# Nanobody replacements against CXADR-like membrane protein

The target is CXADR-like membrane protein isoform X4.

Target sequence: MRHFGRLIWIVIYGISTVSCQVKVEGFISDSVLLPCIYREGPLPDQFNVHWRDKDDKIVLDINNRVQDLTTQDQVFKGRVRSFPDEYKAGNFTVVLEQARQSDSGIYECHVPKVDFQRRVQLTVAGL

Starting nanobody, numbered sequentially along its chain: EVQLVESGGGLVQPGGSLRLSCAASGFTFGFYIMAWFRQAPGKEREFVAESFTKSYTKYGASVVGRFTMSRDDSKNTVYLQMNSLRAEDTAVYYCAANDIDDEESPAKYWGQGTLVTVSS

Backbone model:
């Protein structure tokens, strides 16, 4: 006989794992969108956003609403664009330009101040 | 209810220009990828252009350099300016929309289409 408490734990655990990941497909040399939208309420006046790739390399840091390219990993320099006019609205989506097959993997957008994260699975196909 | 209504299709001569419009309702425009697709008779549907916010636009290889997609947030409308039209551009043009967080491909919402005929 299954206990009611175990069913509750299974549902809660499953919800937390499903709600955090989006799949994105692209082709070599294209631009791809990596979505990260905070929809859960107002943002504080000060917050940071951290984009990391599959190997924990820095894709983009946003420090208090300003892009910080000084810590960006060399593999991403010149290929990552964001939408600064959209930060106040909670849109931290980035464009990865000139996509490579080696860019394939899981990316994570993290907003520590509001305990928010989004995972994006990128697949870049060759010809 | 999400609705997409295309307009501006018609008959045009080769080398001519035409501007398509897609009026959208029932969603917050800024979180959607808006797109144009086309389908010629007897052919598969082809990607033409997509836009996200004011500053991201991507084009299909067959139209890059000739077509320009734009948006007017005050009218909740996207446009496709088509220049240097060719007979090969003859198709029904569809407006499409997808919330950027949705995994639907090619798109969740579609308009009814507007016919563009390029003929001498």

All structures and binding effects described here are predicted by computation, not measured in a laboratory.

## Phe52Ile, Thr53Val and Glu103Leu

Q: Could Phe52Ile, Thr53Val and Glu103Leu weaken the interaction with the target?

A: Yes, they are predicted to weaken it, so the starting design remains the current lead. In CDR2, Phe52 rests against target Leu33, Phe83, Asn91 and Thr93, whereas the smaller isoleucine reaches only Leu33. Val53 adds contact with target Phe83, but Leu103 in CDR3 loses the hydrogen bond to the target's Lys23 backbone, and the binder shifts.

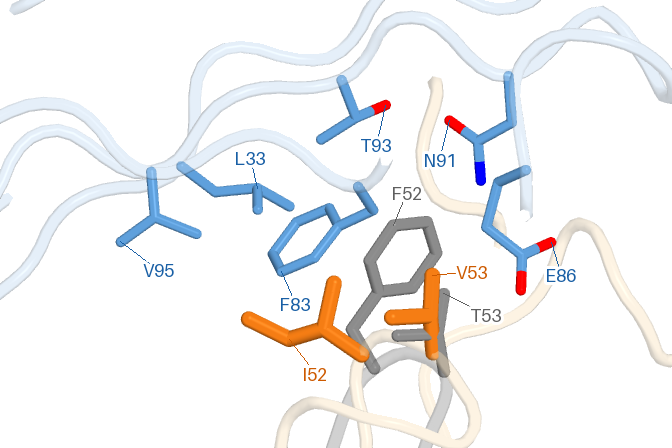
Phe52Ile and Thr53Val, with old side chains in gray, new ones in orange, and target residues including Leu33, Phe83 and Glu86 in blue. The close-ups each come from a single predicted structure, whose polar contacts are dashed; the text counts only contacts that most of the models share.

## Tyr56Phe and Lys58Thr

Q: Good or bad for binding: Tyr56Phe with Lys58Thr in CDR2?

A: Very bad, by prediction. Phe56 stays against target Phe83 and Val95, but short, neutral Thr58 loses lysine's salt bridge to target Asp30 and its hydrogen bond to the Ser31 backbone. The binder also moves and releases target Lys23.

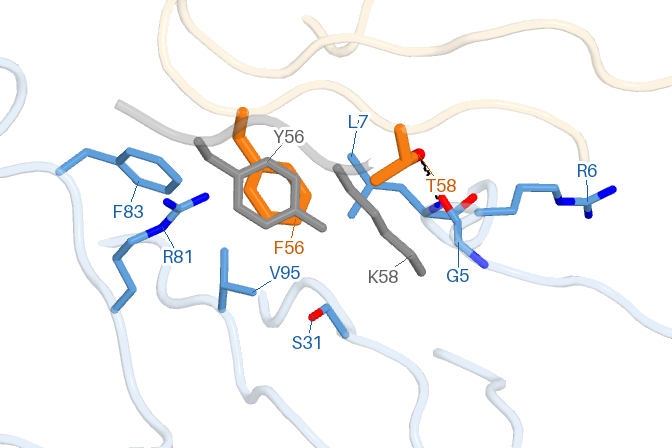
Tyr56Phe and Lys58Thr with target Leu7, Ser31, Phe83 and Val95.

## Phe31Tyr and Ile100Phe

Q: What is the impact of Phe31Tyr and Ile100Phe on binding strength?

A: Predicted strength decreases sharply. In the current lead, Phe31 in CDR1 lies against target Ile37, Arg39 and Asn91, while Ile100 in CDR3 covers target Leu33, Pro35, Ile37 and Thr93. Larger side chains may crowd this surface, but the variant cannot be placed reliably, so its contacts are unknown.

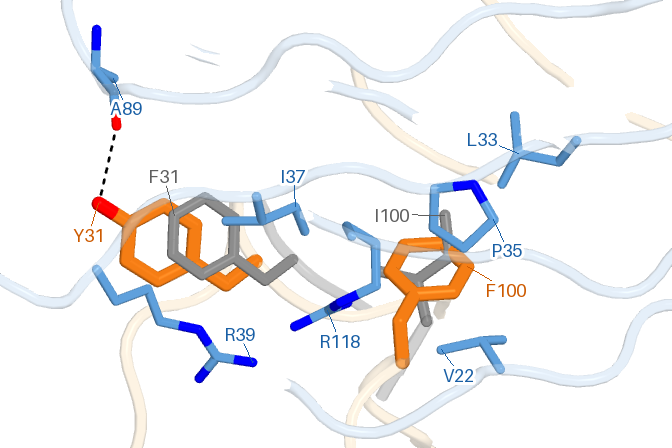
Ile100Phe and Phe31Tyr with target Leu33, Pro35, Ile37 and Arg39.

## Phe52Tyr and Glu103Ser

Q: Hypothetically, would Phe52Tyr and Glu103Ser make this binder worse or better?

A: Worse, in the model. Tyr52 keeps most of the ring's contacts and hydrogen-bonds to target Asn91, while the shorter Ser103 loses target Lys23. The new bond evidently does not offset the cost, which could come from either replacement.

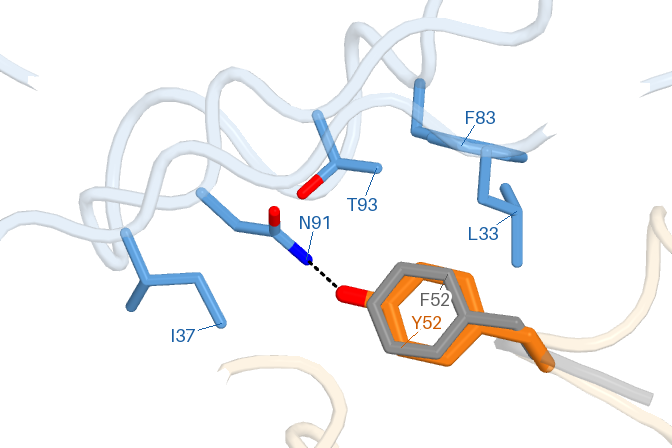
Phe52Tyr with target Leu33, Phe83, Asn91 and Thr93.

## Gly30Lys and Tyr56Asn

Q: Could Gly30Lys and Tyr56Asn weaken the interaction?

A: Yes, they are expected to weaken it greatly, and no dependable binding arrangement emerges. Gly30 in CDR1 has no lasting contact to lose, whereas Tyr56 covers target Leu33, Phe83 and Val95. Small, polar asparagine probably suits that hydrophobic patch poorly, though the lysine may contribute.

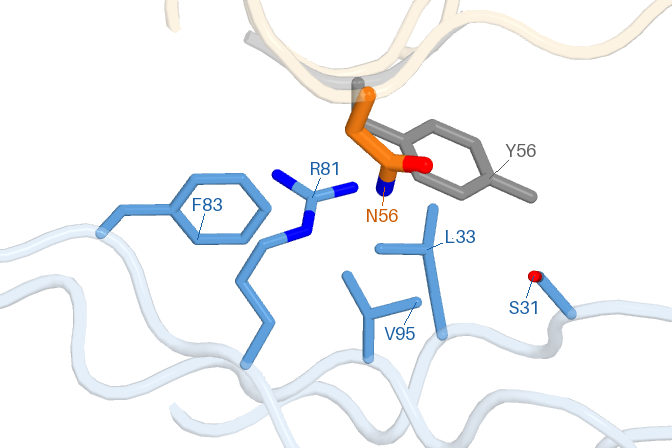
Tyr56Asn, overlaid on the earlier design's pose, with target Leu33, Phe83 and Val95.

## Gly30Arg and Asp101Glu

Q: Are Gly30Arg and Asp101Glu good or bad for binding?

A: Good, by prediction. Arg30 forms a new salt bridge with target Glu86 and touches Ala89. In CDR3, Glu101 keeps aspartate's bridges to target Arg39 and Arg118, and its longer side chain also meets Val22 and Ile37, hydrogen-bonding to the latter's backbone. Either gain may matter, and both replacements enter the current lead.

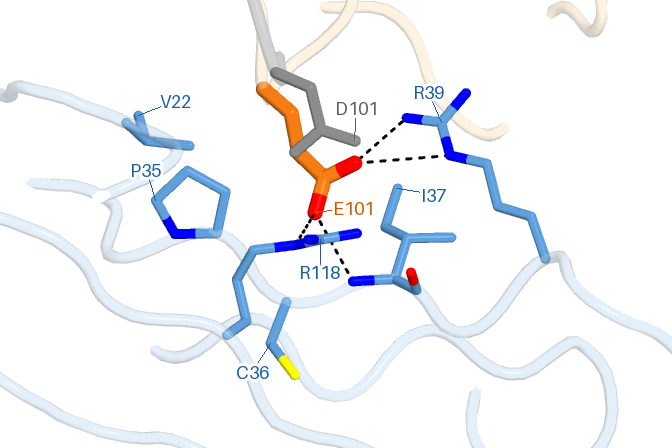
Asp101Glu with target Val22, Ile37, Arg39 and Arg118.

## Lys58Arg, Asp99Tyr and Ile100Leu

Q: How do Lys58Arg, Asp99Tyr and Ile100Leu affect binding strength?

A: Computed strength falls steeply, and the binder's placement becomes uncertain. Tyr99 removes the CDR3 charge that pairs with target Arg39, a plausible cause. The other replacements are milder, but reshape side chains that meet target Asp30 and the patch around Pro35.

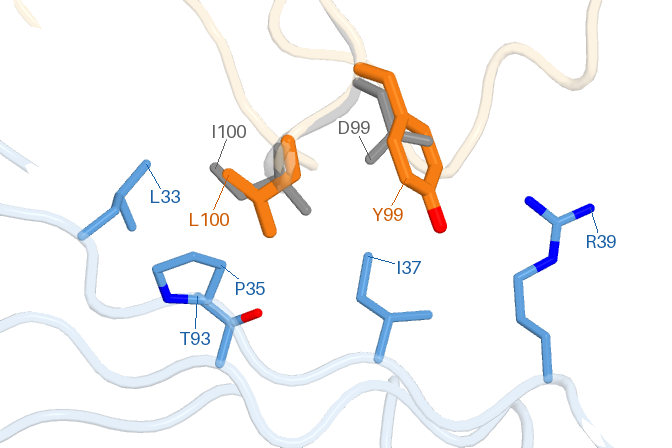
Ile100Leu and Asp99Tyr with target Leu33, Pro35, Ile37 and Arg39.

## Thr53Val and Ser105Pro

Q: Would Thr53Val and Ser105Pro make binding worse or better?

A: Neither; predicted binding stays about the same, and the current lead is unchanged. Valine resembles threonine in shape and sits against the same target residues, Phe83 and Glu86. At CDR3 position 105, neither serine nor proline consistently reaches the target.

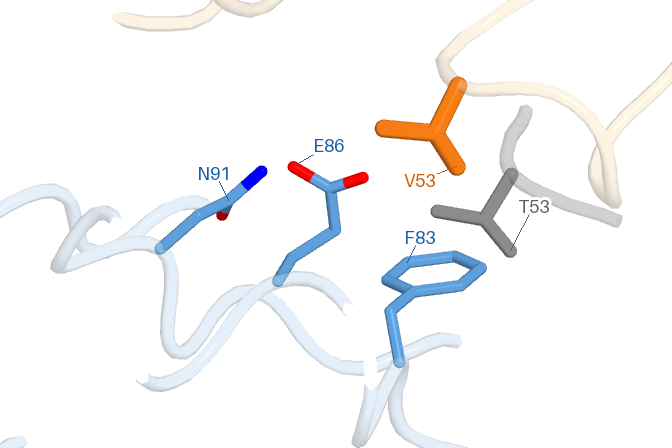
Thr53Val with target Phe83, Glu86 and Asn91.

## Arg30Lys and Phe52Leu

Q: Could Arg30Lys and Phe52Leu weaken the interaction?

A: Yes, the modelled interaction is much weaker. Although still positive, Lys30 fails to keep the salt bridge to target Glu86. Leu52 holds target Leu33 and Phe83 but gives up Asn91 and Thr93. The binder shifts, and its Lys58 parts from target Asp30. This variant alone cannot divide the blame.

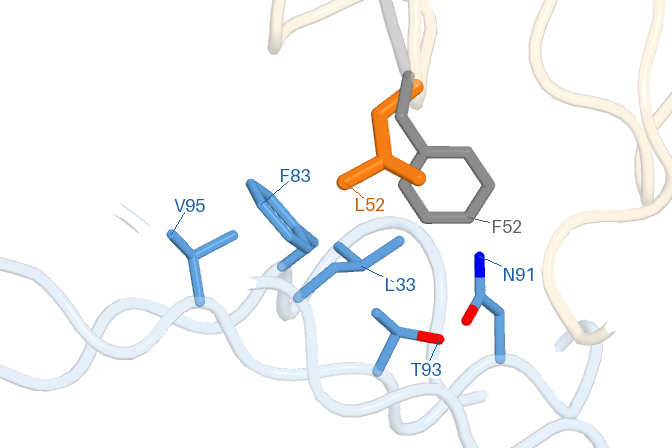
Phe52Leu with target Leu33, Phe83, Asn91 and Thr93.

## Asp99Arg, Ile100Leu and Glu103Arg

Q: Good or bad for binding: Asp99Arg, Ile100Leu and Glu103Arg?

A: Very bad, in the model. Arg99 puts a positive charge beside target Arg39, probably turning attraction into repulsion. Arg103 loses the hydrogen bond to the target's Lys23 backbone. Leu100 keeps isoleucine's contacts and adds target Thr93, making the charge reversals the likelier cause.

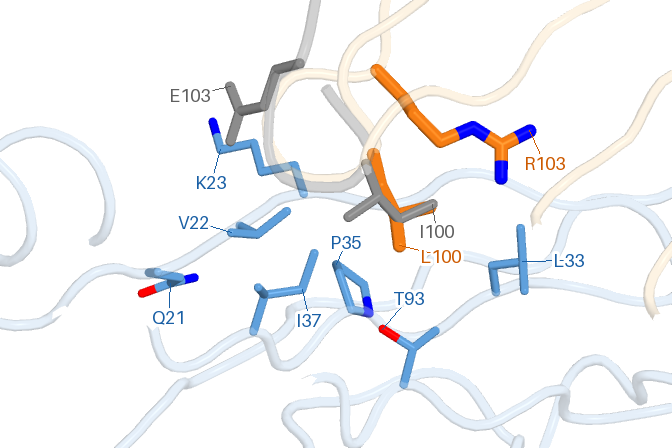
Ile100Leu and Glu103Arg with target Lys23, Leu33, Pro35 and Ile37.

## Ile33Met and Glu101Lys

Q: What do Ile33Met and Glu101Lys do to binding strength?

A: It is predicted to drop greatly, with no trustworthy structure for the complex. Lysine would probably be repelled by target Arg39 and Arg118, the partners of Glu101. Methionine may also disturb the spot where the binder's Ile33, in CDR1, meets the target's Leu33.

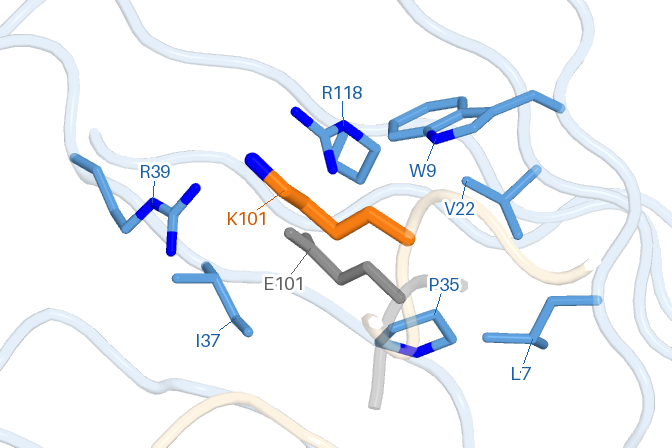
Glu101Lys with target Ile37, Arg39 and Arg118.

## Phe52Leu, Thr53Val and Ser105Pro

Q: Hypothetically, would Phe52Leu, Thr53Val and Ser105Pro make binding worse or better?

A: Better, by prediction, and all three join the current lead. Leu52 retains only target Leu33 and Phe83, Val53 keeps threonine's partners, and Pro105 makes no stable contact. The binder shifts, bringing Tyr56 to target Arg81 and Ile100 to target Thr93, while Lys58 loses target Asp30.

Since Thr53Val and Ser105Pro together made little difference, leucine appears to help in their company, perhaps by letting the binder resettle. That casts suspicion on Arg30Lys in the earlier leucine variant.

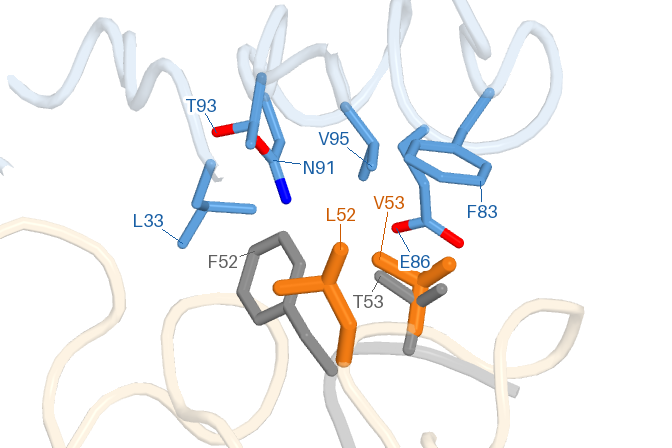
Phe52Leu and Thr53Val with target Leu33, Phe83, Glu86 and Thr93.

## Arg30Asn, Leu52Ile and Thr57Met

Q: Could Arg30Asn, Leu52Ile and Thr57Met weaken the interaction?

A: Yes, weaker binding is expected. Neutral Asn30 cannot form the salt bridge to target Glu86. Ile52, which branches nearer the backbone than leucine, keeps target Leu33 but misses Phe83. Position 57 in CDR2 has no persistent contact before or after.

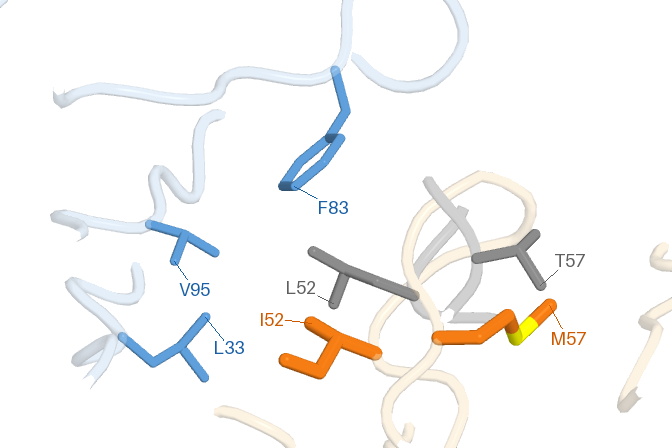
Leu52Ile and Thr57Met with target Leu33, Phe83 and Val95.

## Leu52Ile and Asp99Gln

Q: Is Leu52Ile with Asp99Gln good or bad for binding?

A: The prediction is very bad. Ile52 again loses target Phe83, and uncharged Gln99 only grazes target Trp9 and Arg39. The missing salt bridge to Arg39 suggests that polarity cannot substitute for negative charge here, although both replacements may carry a cost.

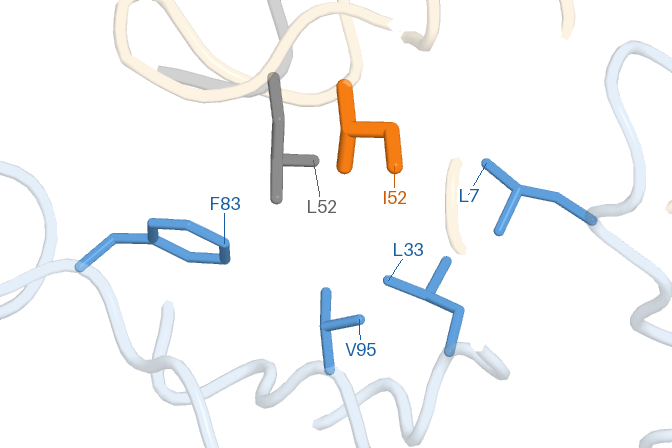
Leu52Ile with target Leu7, Leu33, Phe83 and Val95.

## Thr57Ile and Glu103Ser

Q: What is the impact of Thr57Ile and Glu103Ser on binding strength?

A: Predicted strength increases, and both pass into the current lead. Neither position has a stable contact just beforehand. Ile57 still has none, and Ser103 merely brushes target Ile8, Val11 and Ile12. However, the binder repositions: its framework Phe47 and CDR2 Glu50 meet target Arg6, and Glu50 hydrogen-bonds to the target's Leu7 backbone.

The benefit may therefore be indirect. Glu103Ser fared worse alongside Phe52Tyr, so serine is no general remedy.

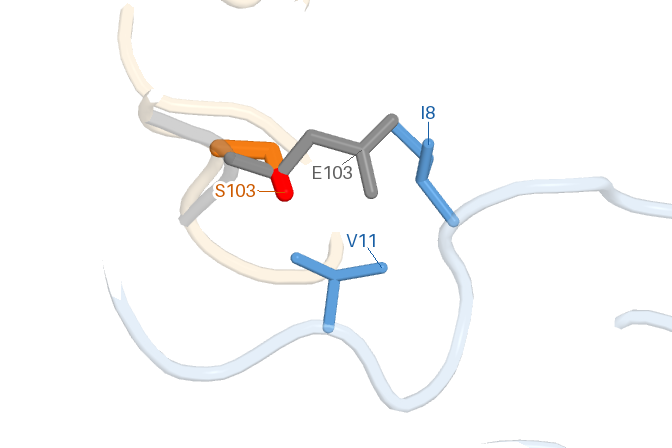
Glu103Ser with target Ile8 and Val11, the old binder overlaid on the new pose.

## Tyr59Phe, Ser103Ala and Pro106Ser

Q: Would Tyr59Phe, Ser103Ala and Pro106Ser make binding worse or better?

A: Worse, as modelled. In CDR3, Ser106 lacks proline's backbone hydrogen bond to target Arg6, and Ala103 only skims target Lys23. The binder shifts, undoing the contacts of its Phe47 and Glu50. Proline's rigidity may help hold that arrangement. CDR2 position 59 has no regular target partner either way.

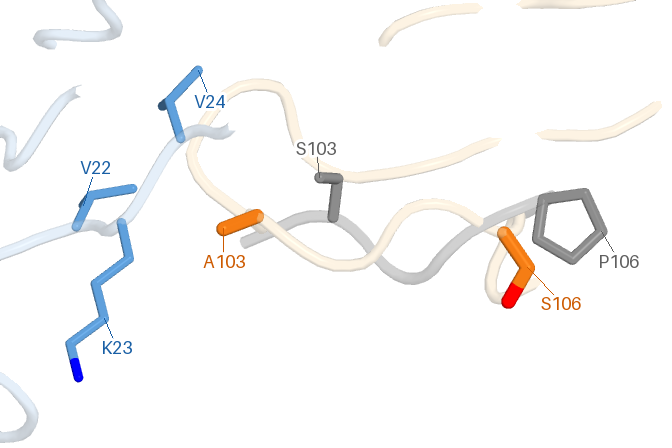
Ser103Ala and Pro106Ser with target Val22, Lys23 and Val24, the old binder overlaid on the new pose.

## Glu101Asp and Pro106Gly

Q: Could Glu101Asp and Pro106Gly weaken the interaction?

A: Yes, a large loss is predicted. Asp101 keeps the salt bridges to target Arg39 and Arg118, but loses contact with Ile15, Pro35, Cys36 and Ile37, including the backbone hydrogen bond. Flexible Gly106 drops the bond to target Arg6. Shorter reach and a looser loop may both matter.

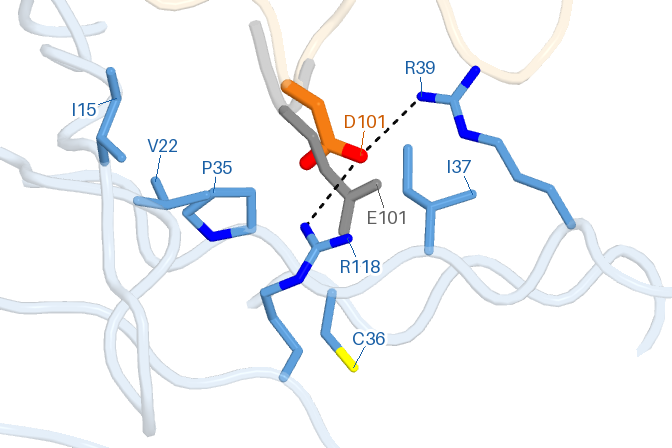
Glu101Asp with target Ile15, Pro35, Ile37, Arg39 and Arg118.

## The best design

The best design carries Gly30Arg, Phe52Leu, Thr53Val, Thr57Ile, Asp101Glu, Glu103Ser and Ser105Pro. It is predicted to bind far better than the starting nanobody, with a confidently modelled interface.

Final sequence: EVQLVESGGGLVQPGGSLRLSCAASGFTFRFYIMAWFRQAPGKEREFVAESLVKSYIKYGASVVGRFTMSRDDSKNTVYLQMNSLRAEDTAVYYCAANDIEDSEPPAKYWGQGTLVTVSS

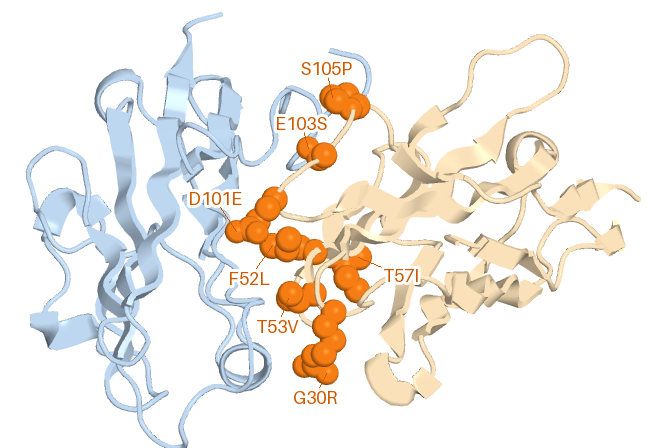
The whole final complex, with the target in pale blue, the binder in pale orange and side chains that differ from the start as orange spheres.

## What this target wants from a binder

The predictions favor matched charges: binder Asp99 and Glu101 facing target Arg39, with Glu101 also reaching Arg118 and the Ile37 backbone, and binder Arg30 facing target Glu86.

They also favor well-fitted hydrophobic side chains. Binder Leu52, Val53 and aromatic Tyr56 gather around target Phe83, while binder Phe31 and Ile100 cover target Ile37. In the target's N-terminal loop, Arg6 lies against binder Phe37 and Phe47, pairs with binder Glu50 and hydrogen-bonds to the backbone of binder Pro106.

The predictions disfavor variants that remove or reverse the binder's negative charge at 99 or 101, shorten Glu101, put isoleucine at 52, or replace Arg30, Tyr56, Ile100 or Pro106. Because these replacements all come in combinations, each preference is an inference that may depend on the rest of the binder.